# Mutating a minibinder against 5-carboxymethyl-2-hydroxymuconate isomerase

The target is 5-carboxymethyl-2-hydroxymuconate isomerase from Microbulbifer.

Target sequence: MPHCVIHCPSVFIKEVDISALMTAVYHAAESSGLFKQGDIKVRIMPTEYYLVGHTSAVFAHLECSLLSGRTLEQRQNLSQLLTKAMCESLPGVETLSVEVREIVKSAYCNREALEVTDK

Starting binder: SNKVSMANLSPKEKKIVDRVHRRYRRFARRYGARAARRRYRRLARYLRRNAGGKFSRRAVRMALFALRNILRRVEAAQ

Co-folded model of the target and the binder:
């Protein structure tokens, strides 16, 4: 259910242990207590072409999408946990951000939702 | 593996990486890209010479990763 998408320069694929980075993000999301372990999804979107301002300075950005129903305080705590994990994993990357976004629950569907109607 | 991971560093190694990173960041911000590149070259030579001795190889790789990221930013801002 939470989808954690890590955006970073494509050069990091050669420099960073991506499995360890994704695992650090997974554990940060898990530590929030908001999700079942099996529901946390983490993936990387390497970016070949980008600008930071007018430059090619390195960046990292994590988009974490979760279903509506959590409080602002819960989402704020989650964003801080995720940001800490990202900062620790990527020292020296100063343009680094995390956004926690709500998905409208009534517009969200998955395989499990369809299977419930087959009872 | 030549790839960096914080997961394999001891708490002492993490502190060393953090200290090297913060000192270099302050230096690069104060003195600009040309000076930062010269100091990076000296620091990298020193760290590589001491890799597997005074510093673990994995800590040296993480430190160099952090320093390169700072240098990339300062050079890009010119």
């Amino acid at each position: 259910m939470p989808h954690c998408v890590i955006h970073c320069p494509s050069v990091f694929i050669k420099e960073v242990d991506i499995s360890a980075l994704m695992t650090a993000v997974y554990h940060a999301a898990e530590s929030s207590g908001l999700f079942k372990q099996g529901d946390i999804k983490v993936r990387i979107m390497p970016t070949e072409y980008y600008l930071v301002g007018h430059t090619s300075a390195v960046f990292a950005h994590l988009e974490c999408s979760l279903l509506s129903g959590r409080t602002l305080e819960q989402r704020q705590n989650l964003s801080q946990l995720l940001t800490k994990a990202m900062c620790e994993s990527l020292p020296g990357v100063e343009t680094l951000s995390v956004e926690v976004r709500e998905i409208v629950k009534s517009a969200y569907c998955n395989r499990e939702a369809l299977e419930v109607t087959d009872k | 593996s030549n790839k960096v991971s914080m997961a394999n560093l001891s708490p002492k190694e993490k502190k060393i990486v953090d200290r090297v990173h913060r000192r270099y960041r302050r230096f690069a911000r104060r003195y600009g890209a040309r000076a930062a590149r010269r100091r990076y070259r000296r620091l990298a030579r020193y760290l590589r010479r001491n890799a597997g001795g005074k510093f673990s190889r994995r800590a040296v790789r993480m430190a160099l990763f952090a320093l390169r990221n700072i240098l990339r930013r300062v050079e890009a801002a010119q």

Every structure and binding outcome here comes from computation rather than experimental measurement.

## Round 1: K3F/A66L

Binder Lys3, in the N-terminal loop, lies along target Lys14 through Asp17 and hydrogen-bonds to the Ile13 backbone, while Ala66 in binder helix 3 touches target Pro91. With phenylalanine and leucine in their places, predicted binding is far weaker. No reliable pose emerges, and either mutation could be responsible. The starting design stays.

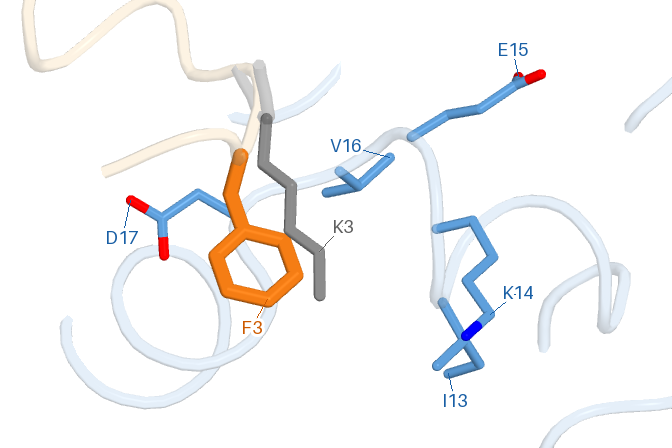
K3F beside target Ile13 through Asp17, with the old side chain gray, the new one orange and target residues blue. Here and below, any dashes link polar atoms that lie close in one sampled model; the text follows the consensus of the predictions, so the two can differ.

## Round 2: F65N

Phe65, in binder helix 3, sits against target Phe12, Glu15, Val16, Leu90 and Pro91. Asparagine here makes a far poorer predicted binder and is dropped. The binder cannot be placed with confidence, probably because a small polar amide cannot replace a ring on this largely hydrophobic patch.

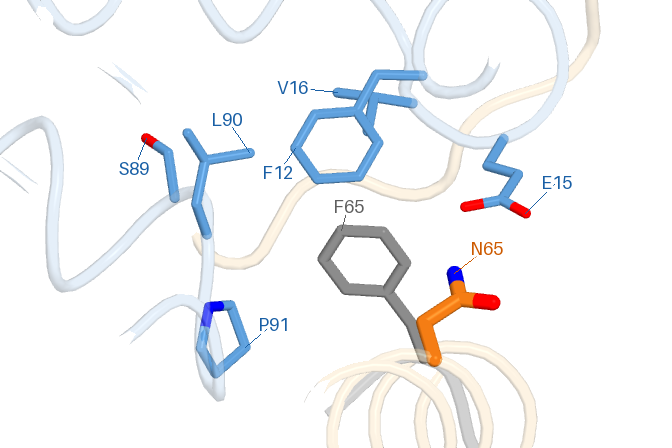
F65N laid onto the earlier design's pose, near target Phe12, Glu15, Val16, Leu90 and Pro91.

## Round 3: D18F

Asp18, in binder helix 1, has no consistent contact with the target. Changing it to phenylalanine leaves predicted affinity about the same. The ring finds no steady partner either, so the starting design stands.

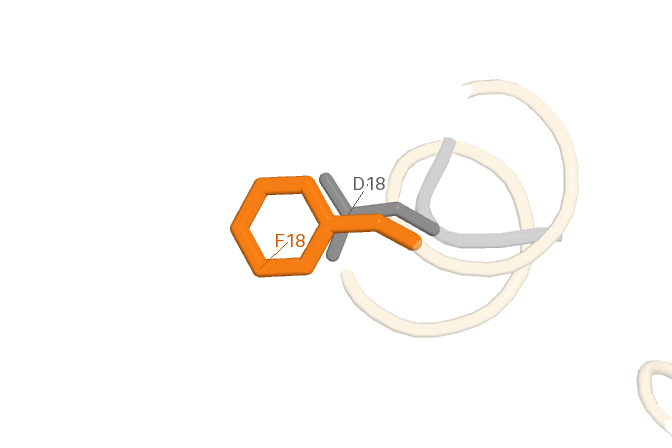
D18F, with no target residue close enough to draw.

## Round 4: F65W

Tryptophan replaces binder Phe65 on the patch around target Phe12, Val16 and Leu90. The variant is predicted to bind better and becomes the best design so far.

Trp65 keeps those contacts, trades target Pro91 for Val93 and hydrogen-bonds to Glu15. The larger indole plausibly covers the patch more fully while offering its NH to the carboxylate. Nearby contacts shift too: binder Met6 reaches target Ser89, binder Val17 meets target Pro91, and binder His21 leaves target Gly92.

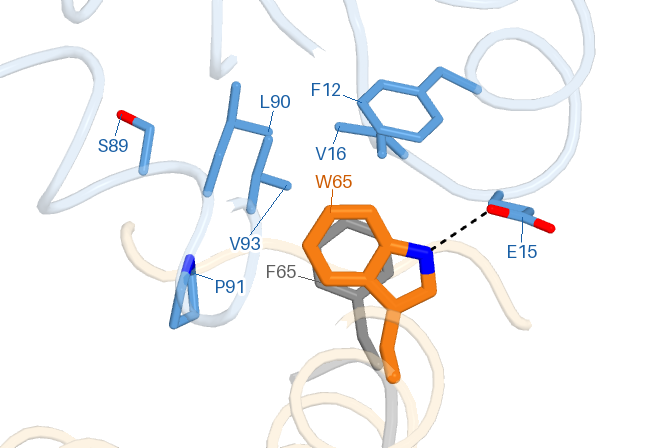
F65W among target Phe12, Glu15, Val16, Leu90, Pro91 and Val93.

## Round 5: V4N/N69L

Val4, in the binder's loop, touches target Val16 and pairs its backbone with those of Glu15 and Asp17. Asn69, in binder helix 3, touches target Val58 and Gly92 and hydrogen-bonds to the Pro91 backbone. With asparagine at 4 and leucine at 69, predicted affinity is much lower, and the pair is discarded. There is no dependable pose to explain the loss or separate the mutations.

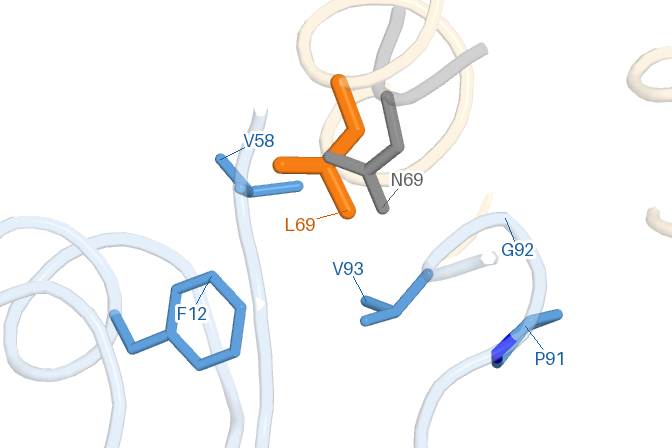
N69L near target Phe12, Val58, Pro91, Gly92 and Val93.

## Round 6: A76Q

Binder Ala76, late in helix 3, touches only target Thr55. Predicted binding is stronger with glutamine, which is carried forward alongside Trp65.

Gln76 lies against target Thr55 and Ser56, hydrogen-bonding to the Ser56 side chain and the backbones of Ser56 and Ala57. Its amide seems well suited to polar groups on this loop that a methyl cannot satisfy. The gain comes despite a lost salt bridge between binder Arg72 and target Glu15.

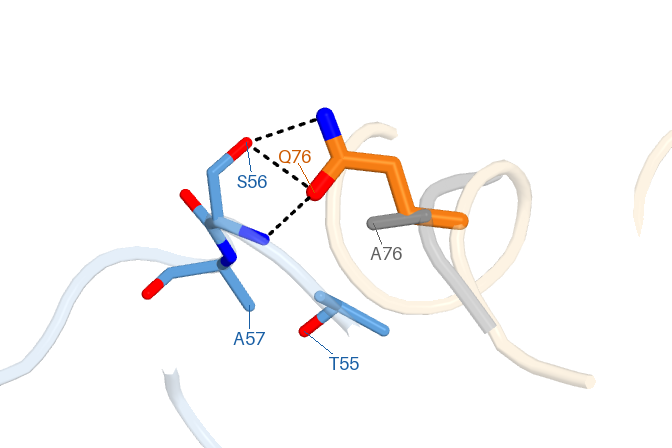
A76Q beside target Thr55, Ser56 and Ala57.

## Round 7: H21L

His21, in binder helix 1, now rests on target Pro91. With leucine, predicted binding is essentially unchanged, so histidine stays. Leu21 touches the same proline, which suggests an even exchange. A salt bridge appears between binder Arg68 and target Glu15 without evident benefit.

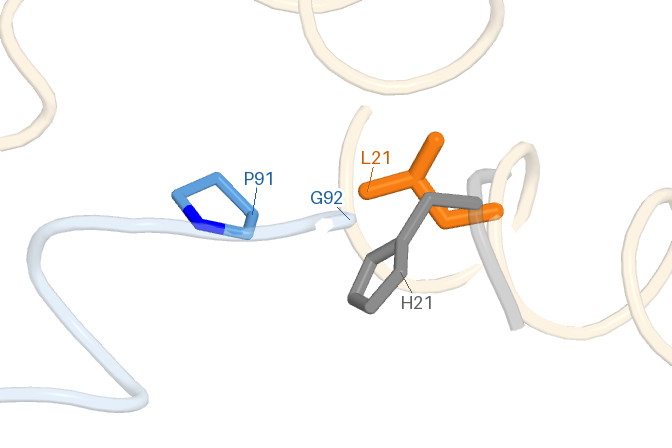
H21L next to target Pro91 and Gly92.

## Round 8: H21Y

Binder His21, still against target Pro91, becomes tyrosine. Predicted affinity is higher, and Tyr21 joins the best design so far. It covers target Gly92 as well as Pro91. Glycine leaves the backbone accessible, and a broad, flat ring may lie across it better than histidine or leucine can.

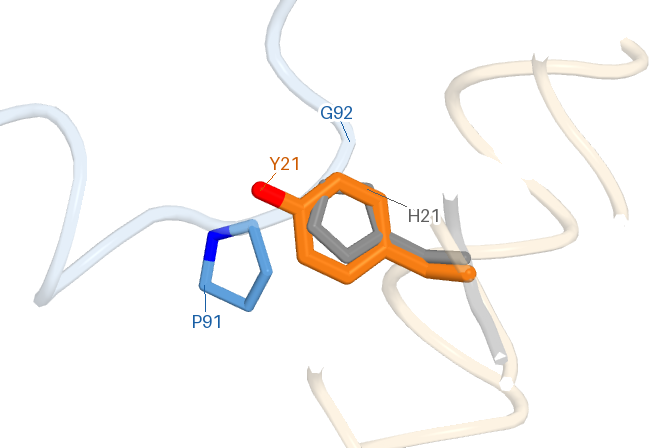
H21Y next to target Pro91 and Gly92.

## Round 9: S5H/Y21T

Binder Ser5, a loop residue touching target Asp17, becomes histidine, and binder Tyr21, over target Pro91 and Gly92, becomes threonine. This design is predicted to bind far worse and is set aside.

His5 adds a contact with target Ala20, and others appear elsewhere, but binder Thr21 only grazes target Gly92. Losing the ring is a likely cause, although the histidine may contribute.

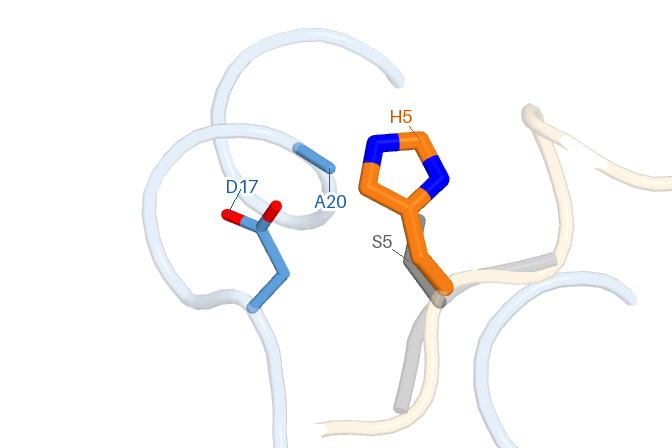
S5H with target Asp17 and Ala20.

## Round 10: D18F

Binder Asp18 still lacks a steady target contact, and phenylalanine now replaces it in a design carrying Trp65, Gln76 and Tyr21. The result is a better predicted binder, and Phe18 is kept.

The ring leans against target Glu88, while new hydrogen bonds join binder Tyr21 to target Glu94 and binder Arg73 to target Thr95. Since this mutation made no difference in round 3, the intervening changes may have positioned helix 1 so that the ring can reach.

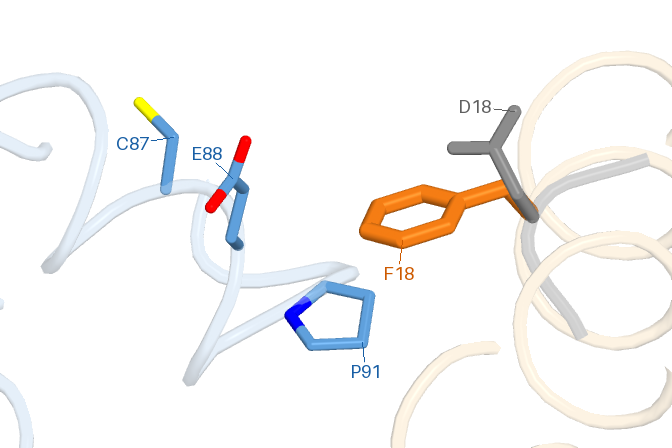
D18F near target Cys87, Glu88 and Pro91.

## Round 11: W65R

Binder Trp65 covers target Phe12, Val16, Leu90 and Val93 and hydrogen-bonds to Glu15. With arginine, predicted binding is much weaker, so tryptophan remains. As with asparagine here, no convincing pose is found. Arginine could in principle pair with the glutamate, but its charge probably suits the surrounding hydrocarbon poorly.

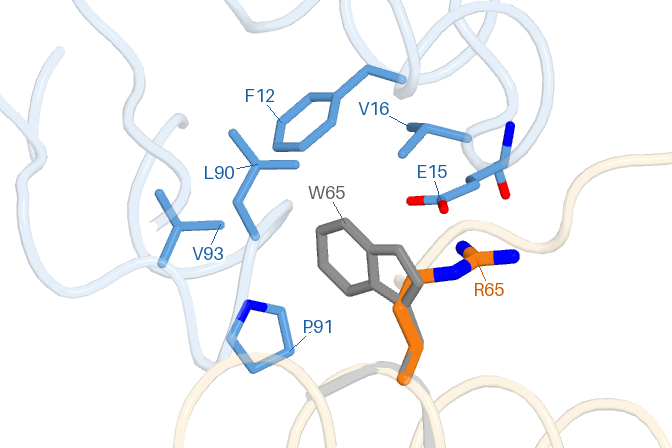
W65R laid onto the earlier design's pose, among target Phe12, Glu15, Val16, Leu90 and Val93.

## Round 12: V4N/M6F

In the binder's loop, Val4 touches target Val16, and Met6 touches target Ser89 and Pro91. Asparagine and phenylalanine, respectively, give far lower predicted affinity, and neither is kept.

Asn4 preserves the backbone pairing and adds a hydrogen bond to the target Glu15 backbone, but loses Val16. Binder Phe6 exchanges target Pro91 for Glu88. Lost nonpolar packing may explain the result. Both designs containing V4N fare badly, though it is never tested alone.

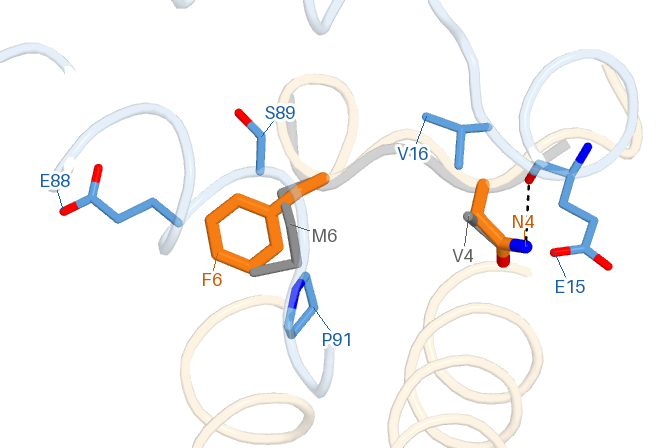
V4N/M6F with target Glu15, Val16, Glu88, Ser89 and Pro91.

## Round 13: A66D

Binder Ala66, resting against target Pro91, becomes aspartate. The variant is predicted to bind worse and is dropped.

Asp66 keeps the proline contact and hydrogen-bonds to the target Gly92 backbone, but binder Asn69 and Ile70 lose their hold on that glycine, and binder Tyr21 loses its bond to target Glu94. Accommodating a carboxylate here apparently costs more than the new contacts return.

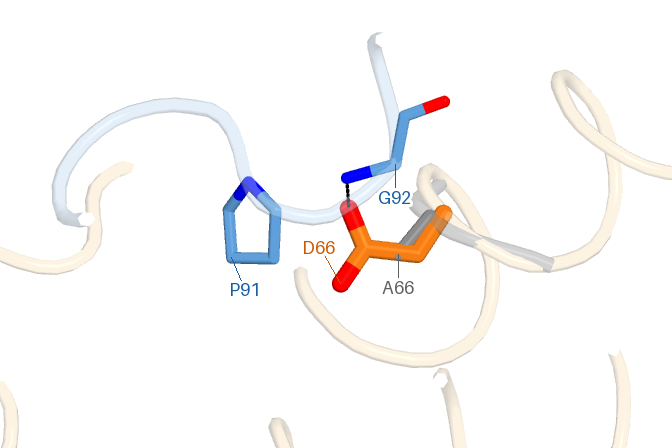
A66D beside target Pro91 and Gly92.

## Round 14: A66E

Glutamate replaces the same binder alanine against target Pro91. Predicted binding is far weaker, and Ala66 stays. Despite its length, Glu66 only brushes target Pro91 and Gly92, and binder Asn69 again loses the glycine. The site probably has little tolerance for added bulk or negative charge, but these mutations do not separate the two.

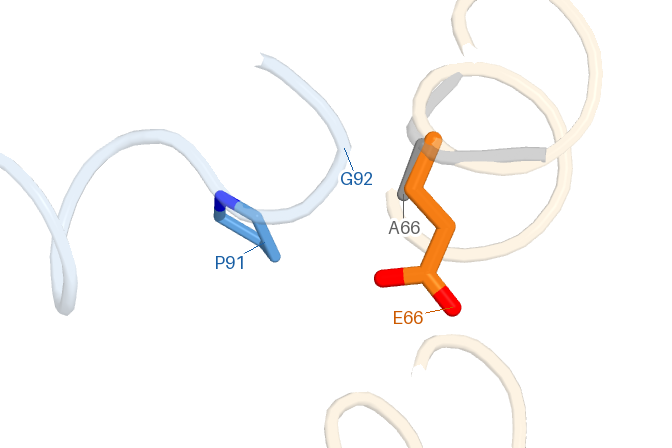
A66E beside target Pro91 and Gly92.

## Round 15: L43I

Leu43, in binder helix 2, makes no lasting target contact. Isoleucine is predicted to bind about equally well and is not adopted. It also stays off the interface, so this conservative swap presumably has little to affect.

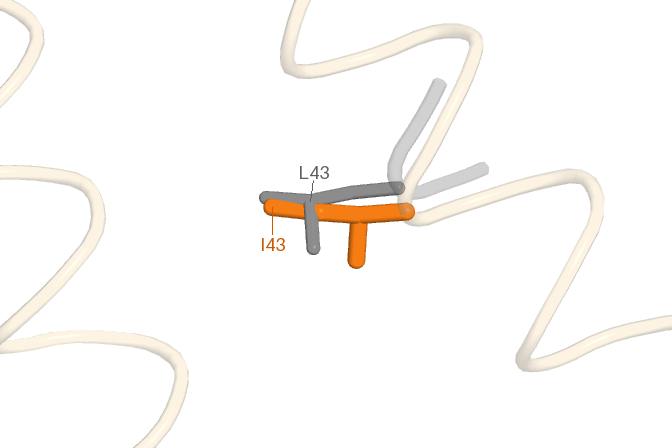
L43I, with no target residue near enough to show.

## Round 16: N69L/R73K

In binder helix 3, Asn69 touches target Val58 and Gly92, while Arg73 lies against target Ala57 and Glu94 and hydrogen-bonds to Thr95. Leucine at 69 with lysine at 73 makes a poorer predicted binder, and both are rejected.

The new side chains keep the same packing partners, but the bond to target Thr95 disappears. That loss could matter, as could placing leucine beside polar loop backbone.

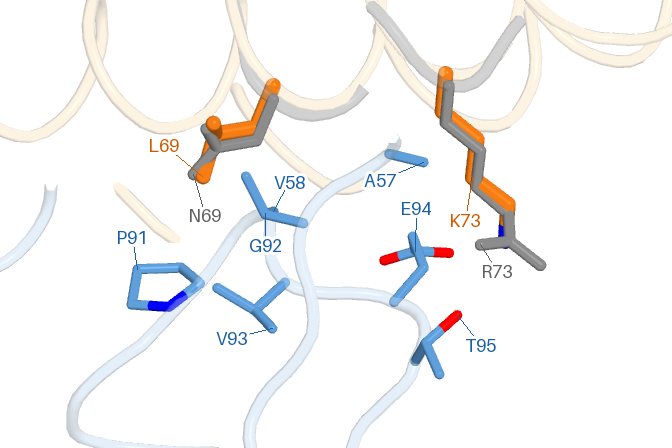
N69L/R73K with target Ala57, Val58, Gly92, Glu94 and Thr95.

## Round 17: R72E/R73M

Binder Arg72, which only skims target Ser56 through Val58, becomes glutamate. Binder Arg73, touching target Ala57 and Glu94 and bonded to Thr95, becomes methionine. Predicted affinity is higher, and both mutations are kept.

Glu72 has no steady target partner. Met73 retains target Ala57 and Glu94 without the Thr95 bond, so that bond looks dispensable and is a less likely explanation for round 16. Binder Arg68 also gains a salt bridge to target Glu15. Nonpolar packing or reduced charge crowding on this arginine-rich helix might help, but neither mutation can be credited alone.

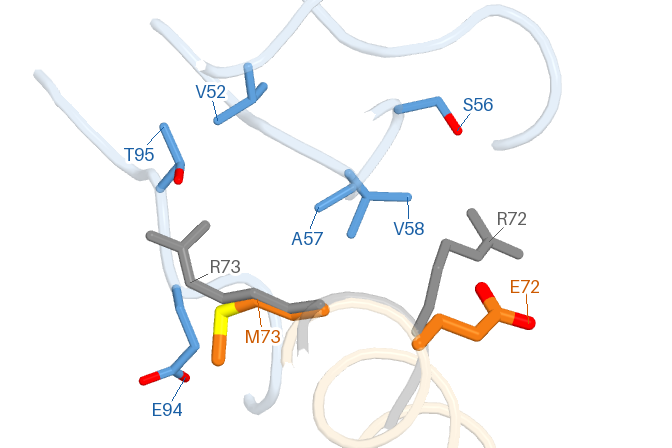
R72E/R73M near target Ser56, Ala57, Val58, Glu94 and Thr95.

## The design with D18F/H21Y/F65W/R72E/R73M/A76Q

The best design overall carries these mutations. It is predicted to bind far better than the starting design, with a confidently modelled interface.

Final binder: SNKVSMANLSPKEKKIVFRVYRRYRRFARRYGARAARRRYRRLARYLRRNAGGKFSRRAVRMALWALRNILEMVEQAQ

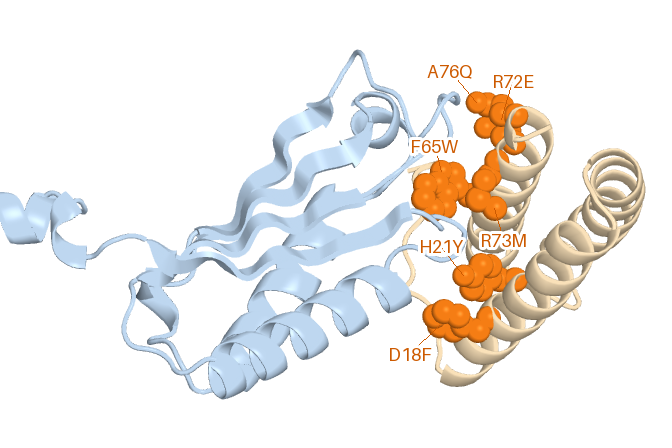
The whole final complex, with the target pale blue, the binder pale orange and side chains that differ from the start as orange spheres.

## What this target wants from a binder

The predictions favor a large aromatic at binder position 65, preferably tryptophan, covering target Phe12, Val16, Leu90 and Val93 while hydrogen-bonding to Glu15. Around target Pro91 and Gly92, they favor a small alanine at binder position 66 and tyrosine at 21. Glutamine at binder position 76 suits the backbone of target Ser56 and Ala57. With these in place, phenylalanine at binder position 18 helps, reaching target Glu88.

Binder Glu72 and Met73 are favored as a pair. The case for keeping binder Lys3, Val4, Met6 and Asn69 also rests on double mutations. The modelled interface retains the binder loop's backbone pairing with target Glu15 and Asp17, along with salt bridges from binder Arg25 and Arg29 to target Glu94, though those arginines are never varied.

The predictions argue against small polar or charged side chains at binder position 65, against acidic ones at 66 and, less certainly, against giving up the N-terminal loop's nonpolar contacts. They tend to favor a new hydrogen bond when the packing around it is largely preserved.